Engineer: The site ends in a leucine, the very last residue of our target, a bacterial integron gene cassette protein. The binder is a nanobody, numbered sequentially along its chain.

Target: MSEYKFTQYFENDVLLKRPYLKKEWCIRVIQNPLKCEPQENNRFRFWGIIPEFDNKILRVITLENKTTIHNAFPDRRFKL

Starting nanobody: QVQLQESGGGLVQAGGSLRLSCAASGNTDSIIVMGWYRQAPGKERELVASIFRTGTTYYADSVKGRFTISRDNAKNTVYLQMNSLKPEDTAVYYCAANALIPSGPSGRKYITIIYWGQGTQVTVSS

Co-folded model of the target and the binder:
């Protein structure tokens, strides 16, 4: 809880673009990942299920510390 | 390949308590989340509570503070302790399990599927 942060981009762009997102979903994905892997720009991407959001898979992108959330979106391409 | 068996439903007076159980069998290693949904007559099925393999829980706002979901890891069984029941809680309660299943020719891709129990009636009389 107190150890998770959100970038200015997440607060000012991602949440405006995707107002249905909840910060608690992002934290839950990081804590309960189906998959985690590194990506470009020293970031990490996580996938997790959100039962209360129609069981959608959410991709969550963090900075290198894995606790600062930068981006999140539903990811249909993960495995359907 | 996952089978779910619910039990514990019934008739109870308002203010009372019930405990639902759901035992999973079959390919239980594939299960990532288990939970309870409910459906009242004329309404859509709604998520009530869920629990991840890690123990992380979610509750719908309508049941927070009254219902508790828990898991017995050794038995692949989840429980829903329902306290302070209200007539509005009357519904068929369904156990559900979300599983991550290998897919594709190499088995390297994954899909999610949801398994449902048969449902158990909970009736709360005033």
């Amino acid at each position: 809880m107190s150890e998770y942060k959100f970038t200015q981009y997440f607060e000012n762009d991602v949440l405006l673009k995707r107002p249905y997102l909840k910060k608690e979903w992002c934290i839950r994905v990081i804590q309960n990942p189906l998959k985690c892997e590194p990506q470009e720009n020293n970031r990490f991407r996580f996938w997790g299920i959100i039962p209360e959001f129609d069981n959608k898979i959410l991709r969550v992108i963090t900075l290198e510390n894995k606790t600062t959330i930068h981006n999140a979106f539903p990811d249909r391409r993960f495995k359907l | 390949q996952v089978q779910l068996q619910e039990s514990g439903g019934g008739l109870v007076q308002a203010g009372g308590s019930l405990r639902l159980s759901c035992a999973a069998s079959g390919n239980t290693d594939s299960i990532i989340v288990m939970g309870w949904y409910r459906q009242a007559p004329g309404k859509e099925r709604e998520l009530v509570a869920s629990i991840f393999r890690t123990g992380t829980t979610y509750y719908a706002d309508s049941v927070k503070g009254r219902f508790t979901i828990s898991r017995d890891n050794a038995k692949n069984t989840v429980y829903l302790q329902m306290n302070s029941l209200k007539p509005e809680d009357t519904a068929v309660y369904y156990c559900a399990a979300n599983a991550l299943i290998p897919s594709g020719p190499s088995g390297r891709k994954y899909i999610t599927i949801i398994y449902w129990g048969q449902g158990t009636q909970v009736t709360v009389s005033s």

Analyst: Every structure and change in binding here is a computed prediction, unconfirmed by measurement.

Engineer: The opening round takes the binder's threonine 28 to isoleucine in CDR1 and isoleucine 113 to tyrosine in CDR3. What happens?

Analyst: The pair comes out ahead in the prediction and becomes the incumbent, the design to beat. Neither position touches the target steadily before or after, so contacts don't explain the gain.

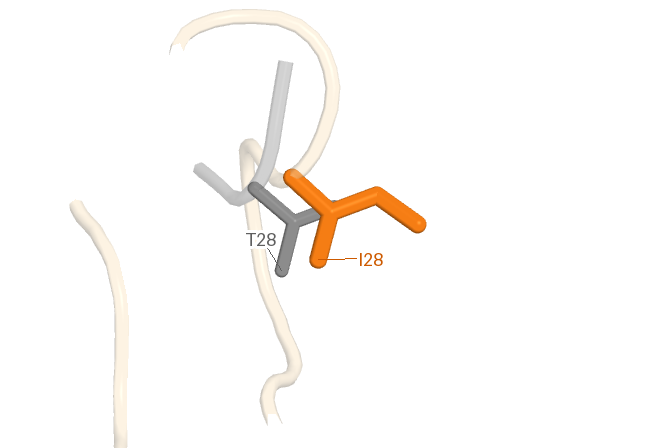
Threonine 28 to isoleucine, with the old side chain gray and the new orange; target residues, blue elsewhere, are too distant to draw. In every panel, a dashed line is a polar contact in that particular model; the text counts only contacts that most of the models share.

Engineer: What about leucine 100 to phenylalanine with tyrosine 110 to leucine, both in CDR3?

Analyst: They are expected to enhance affinity, and both are kept. Phe100 rests against the target's Leu34 and Leu80, as the leucine did, perhaps covering them better. Leu110 preserves the packing on Leu80 and adds a hydrogen bond between their backbones. Either mutation could be responsible.

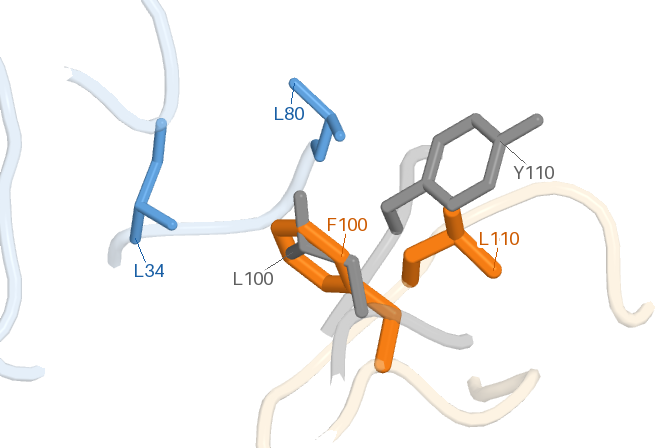
Leucine 100 to phenylalanine and tyrosine 110 to leucine, beside target Leu34 and Leu80.

Engineer: And isoleucine 32 to valine in CDR1, with lysine 109 to glutamate in CDR3?

Analyst: That underperforms badly in silico. Ile32 spans the target's strand residues Leu34 and Ile49, while the shorter valine reaches only Leu34. Glu109 forms a salt bridge with target Lys79, but the binder's Ile111 leaves that lysine and the backbone bond to Leu80 disappears.

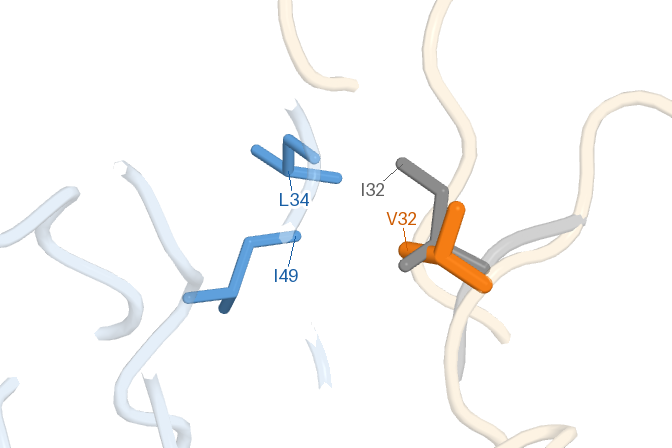
Isoleucine 32 to valine, with target Leu34 and Ile49.

Engineer: Suppose we change isoleucine 32 to leucine, and tyrosine 58 to alanine in CDR2?

Analyst: The variant falls behind in the prediction. Leu32 retains both hydrophobic partners, but Ala58 only grazes the target's Arg28 and Glu52, where tyrosine lay against Glu52. New contacts from binder Tyr37, Thr56 and Thr112 apparently don't compensate. Alanine may be too small, or leucine the wrong shape.

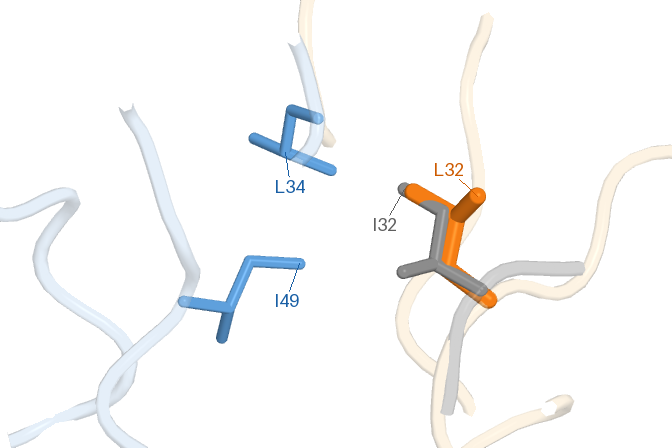
Isoleucine 32 to leucine, near target Leu34 and Ile49.

Engineer: How does isoleucine 32 to valine fare with leucine 110 to valine?

Analyst: It is expected to reduce affinity sharply. Val32 again misses the target's Ile49. Val110 still touches Leu80 but lacks the backbone bond, and binder Ile111 comes off Lys79. Although Phe100 picks up the target's Phe78, the hold on the tail seems looser.

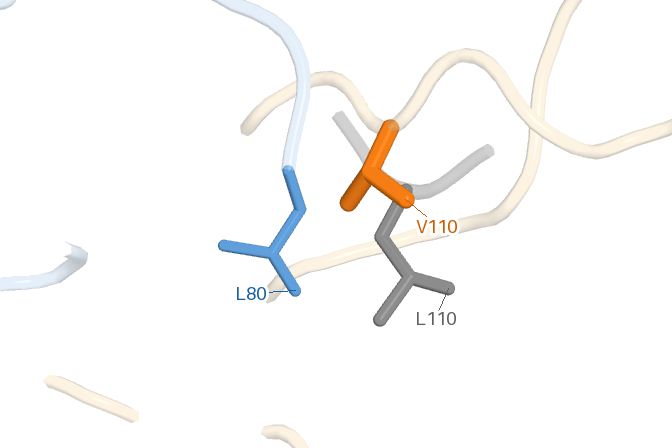
Leucine 110 to valine, against target Leu80.

Engineer: And isoleucine 32 to valine with lysine 109 to valine?

Analyst: This underperforms the incumbent in silico. Val109 stays against target Lys79, but Ile111 loses it, and Val32 falls short of Ile49. Every Val32 variant trails, which suggests that reach matters, though the mutation never appears alone.

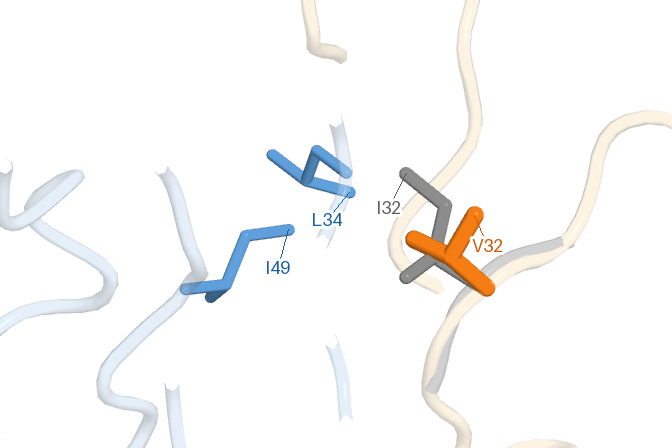
Isoleucine 32 to valine, alongside target Leu34 and Ile49.

Engineer: Within CDR3, what of asparagine 98 to valine and lysine 109 to methionine?

Analyst: They come out far behind in the prediction. Asn98 touches the target's Ile49 and hydrogen-bonds to Asn55; valine touches both but has no polar group for that bond. Met109 hardly reaches Lys79. Despite new packing by the binder's Phe52 and Phe100, Ile32 loses Ile49, Ile111 loses Lys79, and the backbone bond to Leu80 goes.

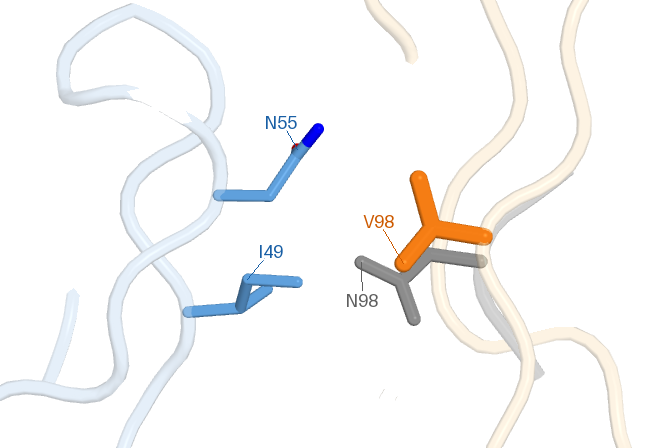
Asparagine 98 to valine, with target Ile49 and Asn55.

Engineer: What about threonine 54 to leucine in CDR2, with asparagine 98 to threonine?

Analyst: A large drop in affinity is expected. Thr54 hydrogen-bonds to the target's loop residue Asn32, whereas leucine, with no hydroxyl, merely brushes it and Gln31. Thr98 keeps the bond to Asn55, so that bond alone is not enough. CDR3 also loses its Lys79 contacts and the backbone bond to Leu80.

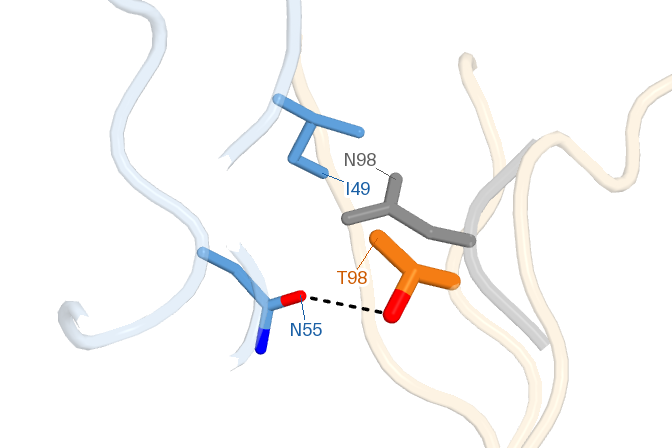
Asparagine 98 to threonine, by target Ile49 and Asn55.

Engineer: Then phenylalanine 52 to leucine in CDR2, with leucine 110 to isoleucine?

Analyst: The pair underperforms heavily in silico, and no reliable bound arrangement emerges. In the incumbent, the Phe52 ring lies against the target's Arg28, Asn32 and Pro51, and Leu110 holds Leu80. Disturbing both regions may be too much, but the new contacts are unknown.

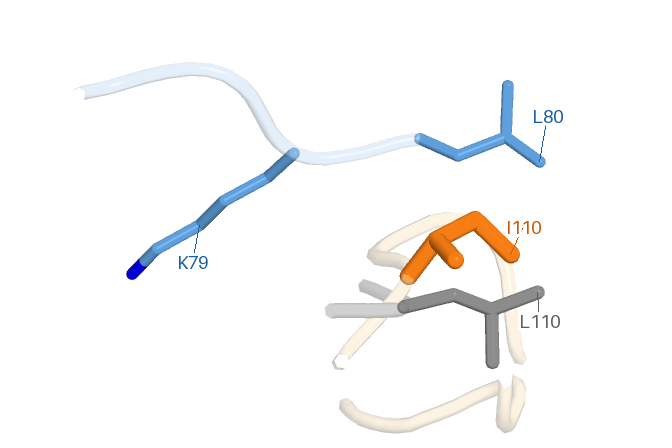
Leucine 110 to isoleucine, laid onto the incumbent's pose near target Lys79 and Leu80.

Engineer: How about tyrosine 58 to valine, with isoleucine 114 to valine in CDR3?

Analyst: These come out ahead in the prediction and join the incumbent. Position 58 trades the target's Glu52 for Arg28, on a helix, while Val114 keeps the contact with Asn55. Binder Tyr37 gains a hydrogen bond to the Pro51 backbone, Thr56 settles against Asn32, and Thr112 against Ile57. The Ala58 variant shows those same gains, so valine's reach to Arg28 may matter, though the accompanying mutations differ too.

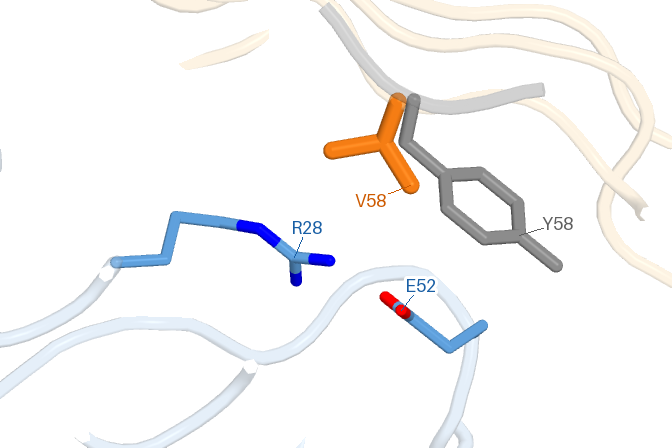
Tyrosine 58 to valine, with target Arg28 and Glu52.

Engineer: What follows from phenylalanine 100 to valine and arginine 108 to alanine, in CDR3?

Analyst: They are expected to reduce affinity. Val100 keeps the target's Leu80 but loses Leu34, which both leucine and phenylalanine reach, so it is probably too short. Ala108 gives up only a glancing touch on Leu80. Binder Ile111 and Thr112 also slip off Lys79 and Ile57.

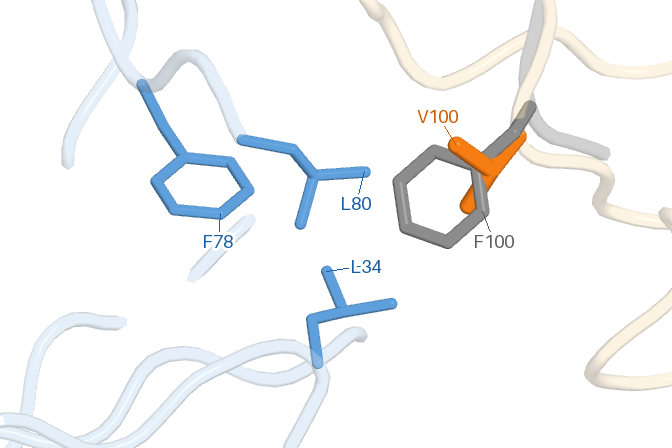
Phenylalanine 100 to valine, among target Leu34, Phe78 and Leu80.

Engineer: And phenylalanine 52 to leucine with serine 103 to aspartate in CDR3?

Analyst: That lands behind in the prediction. Leu52 retains the target's Asn32 but loses Arg28 and Pro51, and Thr56 no longer packs against Asn32. Asp103 makes a salt bridge to Lys79, which serine scarcely touched, but this seemingly cannot repay the missing ring.

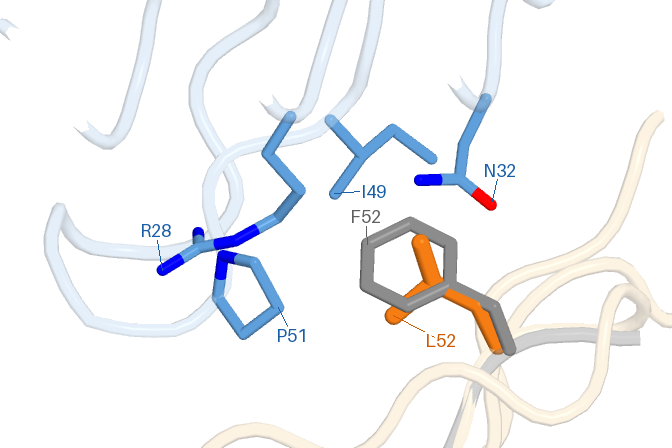
Phenylalanine 52 to leucine, with target Arg28, Asn32, Ile49 and Pro51.

Engineer: What if lysine 109 to glutamate accompanies leucine 110 to isoleucine?

Analyst: It comes out about level in the prediction, so the incumbent stays. Glu109 pairs with the target's Lys79 as Ile111 lets go, and Ile110 preserves both the packing and the backbone bond with Leu80. Their tolerance here points to Val32 and Leu52 as the likelier liabilities in their earlier rounds.

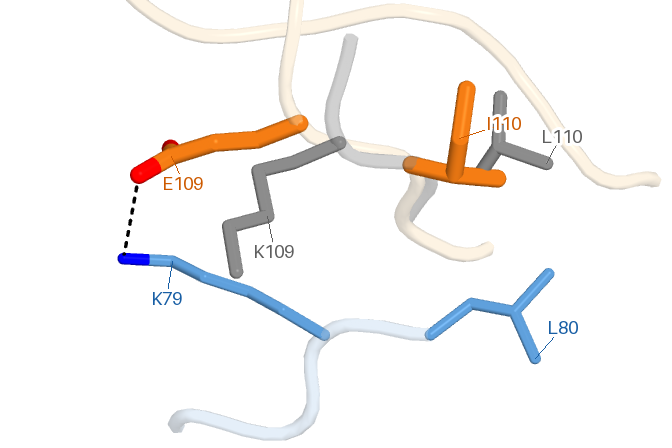
Leucine 110 to isoleucine and lysine 109 to glutamate, beside target Lys79 and Leu80.

Engineer: And leucine 110 to glutamate with threonine 112 to arginine, also in CDR3?

Analyst: This underperforms by a wide margin in silico. Glu110 puts a charge against the target's hydrophobic Leu80, plausibly a poor match, and loses the backbone bond. Arg112 stays on Ile57 and hydrogen-bonds to the Asn55 backbone, but binder Val114 leaves Asn55, and Lys109 and Ile111 leave Lys79.

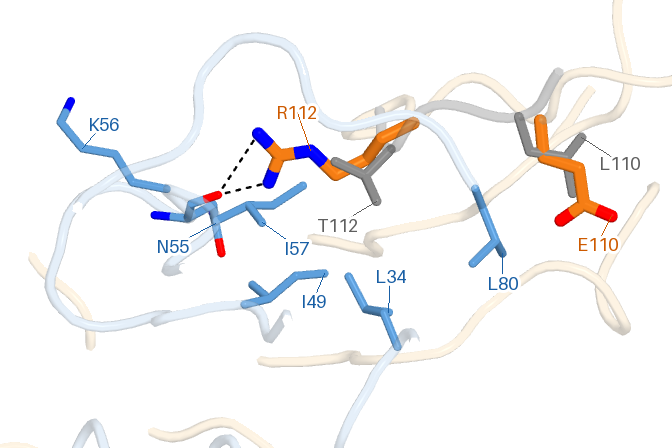
Threonine 112 to arginine and leucine 110 to glutamate, with target Leu34, Ile49, Asn55, Lys56, Ile57 and Leu80.

Engineer: In CDR2, what about phenylalanine 52 to glutamate with valine 58 to isoleucine?

Analyst: They are expected to reduce affinity greatly, and the complex has no trustworthy pose. Both original residues contact the target's Arg28. Glutamate might seem a natural partner for it, but probably cannot replace the ring's broad surface against Pro51 and Asn32. Isoleucine's share is unclear.

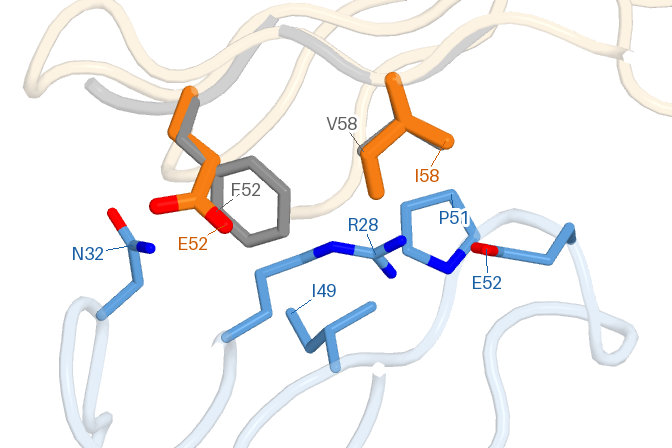
Phenylalanine 52 to glutamate and valine 58 to isoleucine, overlaid on the incumbent's pose with target Arg28, Asn32, Ile49, Pro51 and Glu52.

Engineer: And isoleucine 32 to leucine with phenylalanine 52 to serine?

Analyst: The combination finishes far behind in the prediction. Leu32 still meets the target's Leu34 and Ile49, but Ser52 makes no lasting contact, and binder Thr54 and Thr56 lose their packing on Asn32. The ring may also help position its CDR2 neighbors.

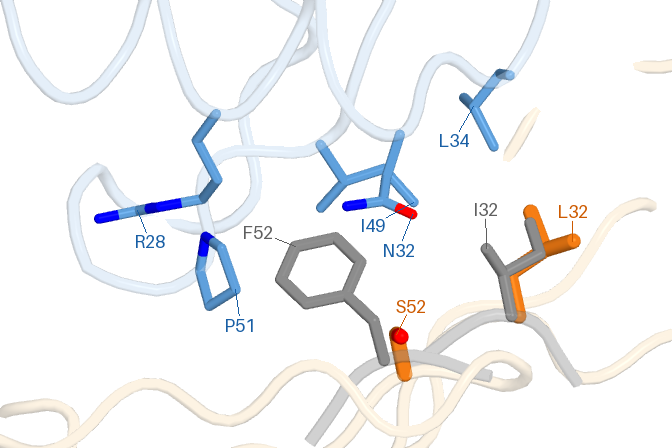
Isoleucine 32 to leucine and phenylalanine 52 to serine, with target Arg28, Asn32, Leu34, Ile49 and Pro51.

Engineer: Which design is best overall?

Analyst: The one carrying Ile28, Val58, Phe100, Leu110, Tyr113 and Val114. It comes out far ahead of the start in the prediction, with a confidently modelled interface.

Its sequence: QVQLQESGGGLVQAGGSLRLSCAASGNIDSIIVMGWYRQAPGKERELVASIFRTGTTVYADSVKGRFTISRDNAKNTVYLQMNSLKPEDTAVYYCAANAFIPSGPSGRKLITYVYWGQGTQVTVSS

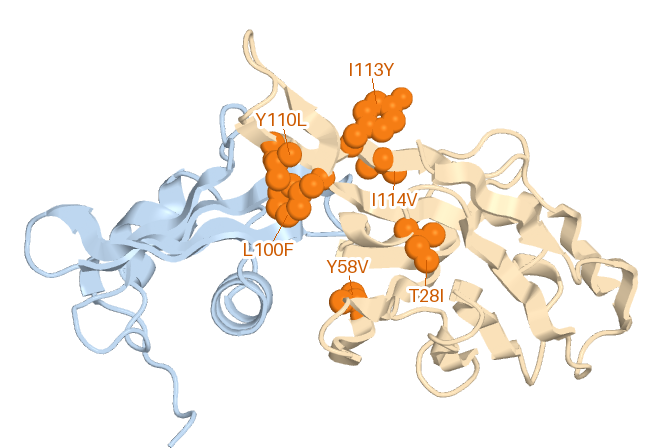
The final complex, target pale blue and binder pale orange, with side chains that differ from the start as orange spheres.

Engineer: So what does this target want from a binder?

Analyst: With the caveat that all mutations come in pairs, the predictions favor hydrophobic side chains with enough reach: binder Phe52 over target Arg28, Asn32 and Pro51, Ile32 across Leu34 and Ile49, and Phe100 between Leu34 and Leu80. Valine suits position 58, against Arg28. At 110 they favor leucine, or perhaps isoleucine, with its backbone bonded to Leu80.

Around that packing they favor hydrogen-bonding side chains: binder Thr54 and Thr56 for target Asn32, and Asn98 and framework Tyr37 for Asn55. They argue against replacing Phe52, shrinking 32 or 100 to valine, making 54 or 98 nonpolar, and placing valine or glutamate at 110. Salt bridges to the target's Lys79 form readily in the models, but no variant with one comes out ahead.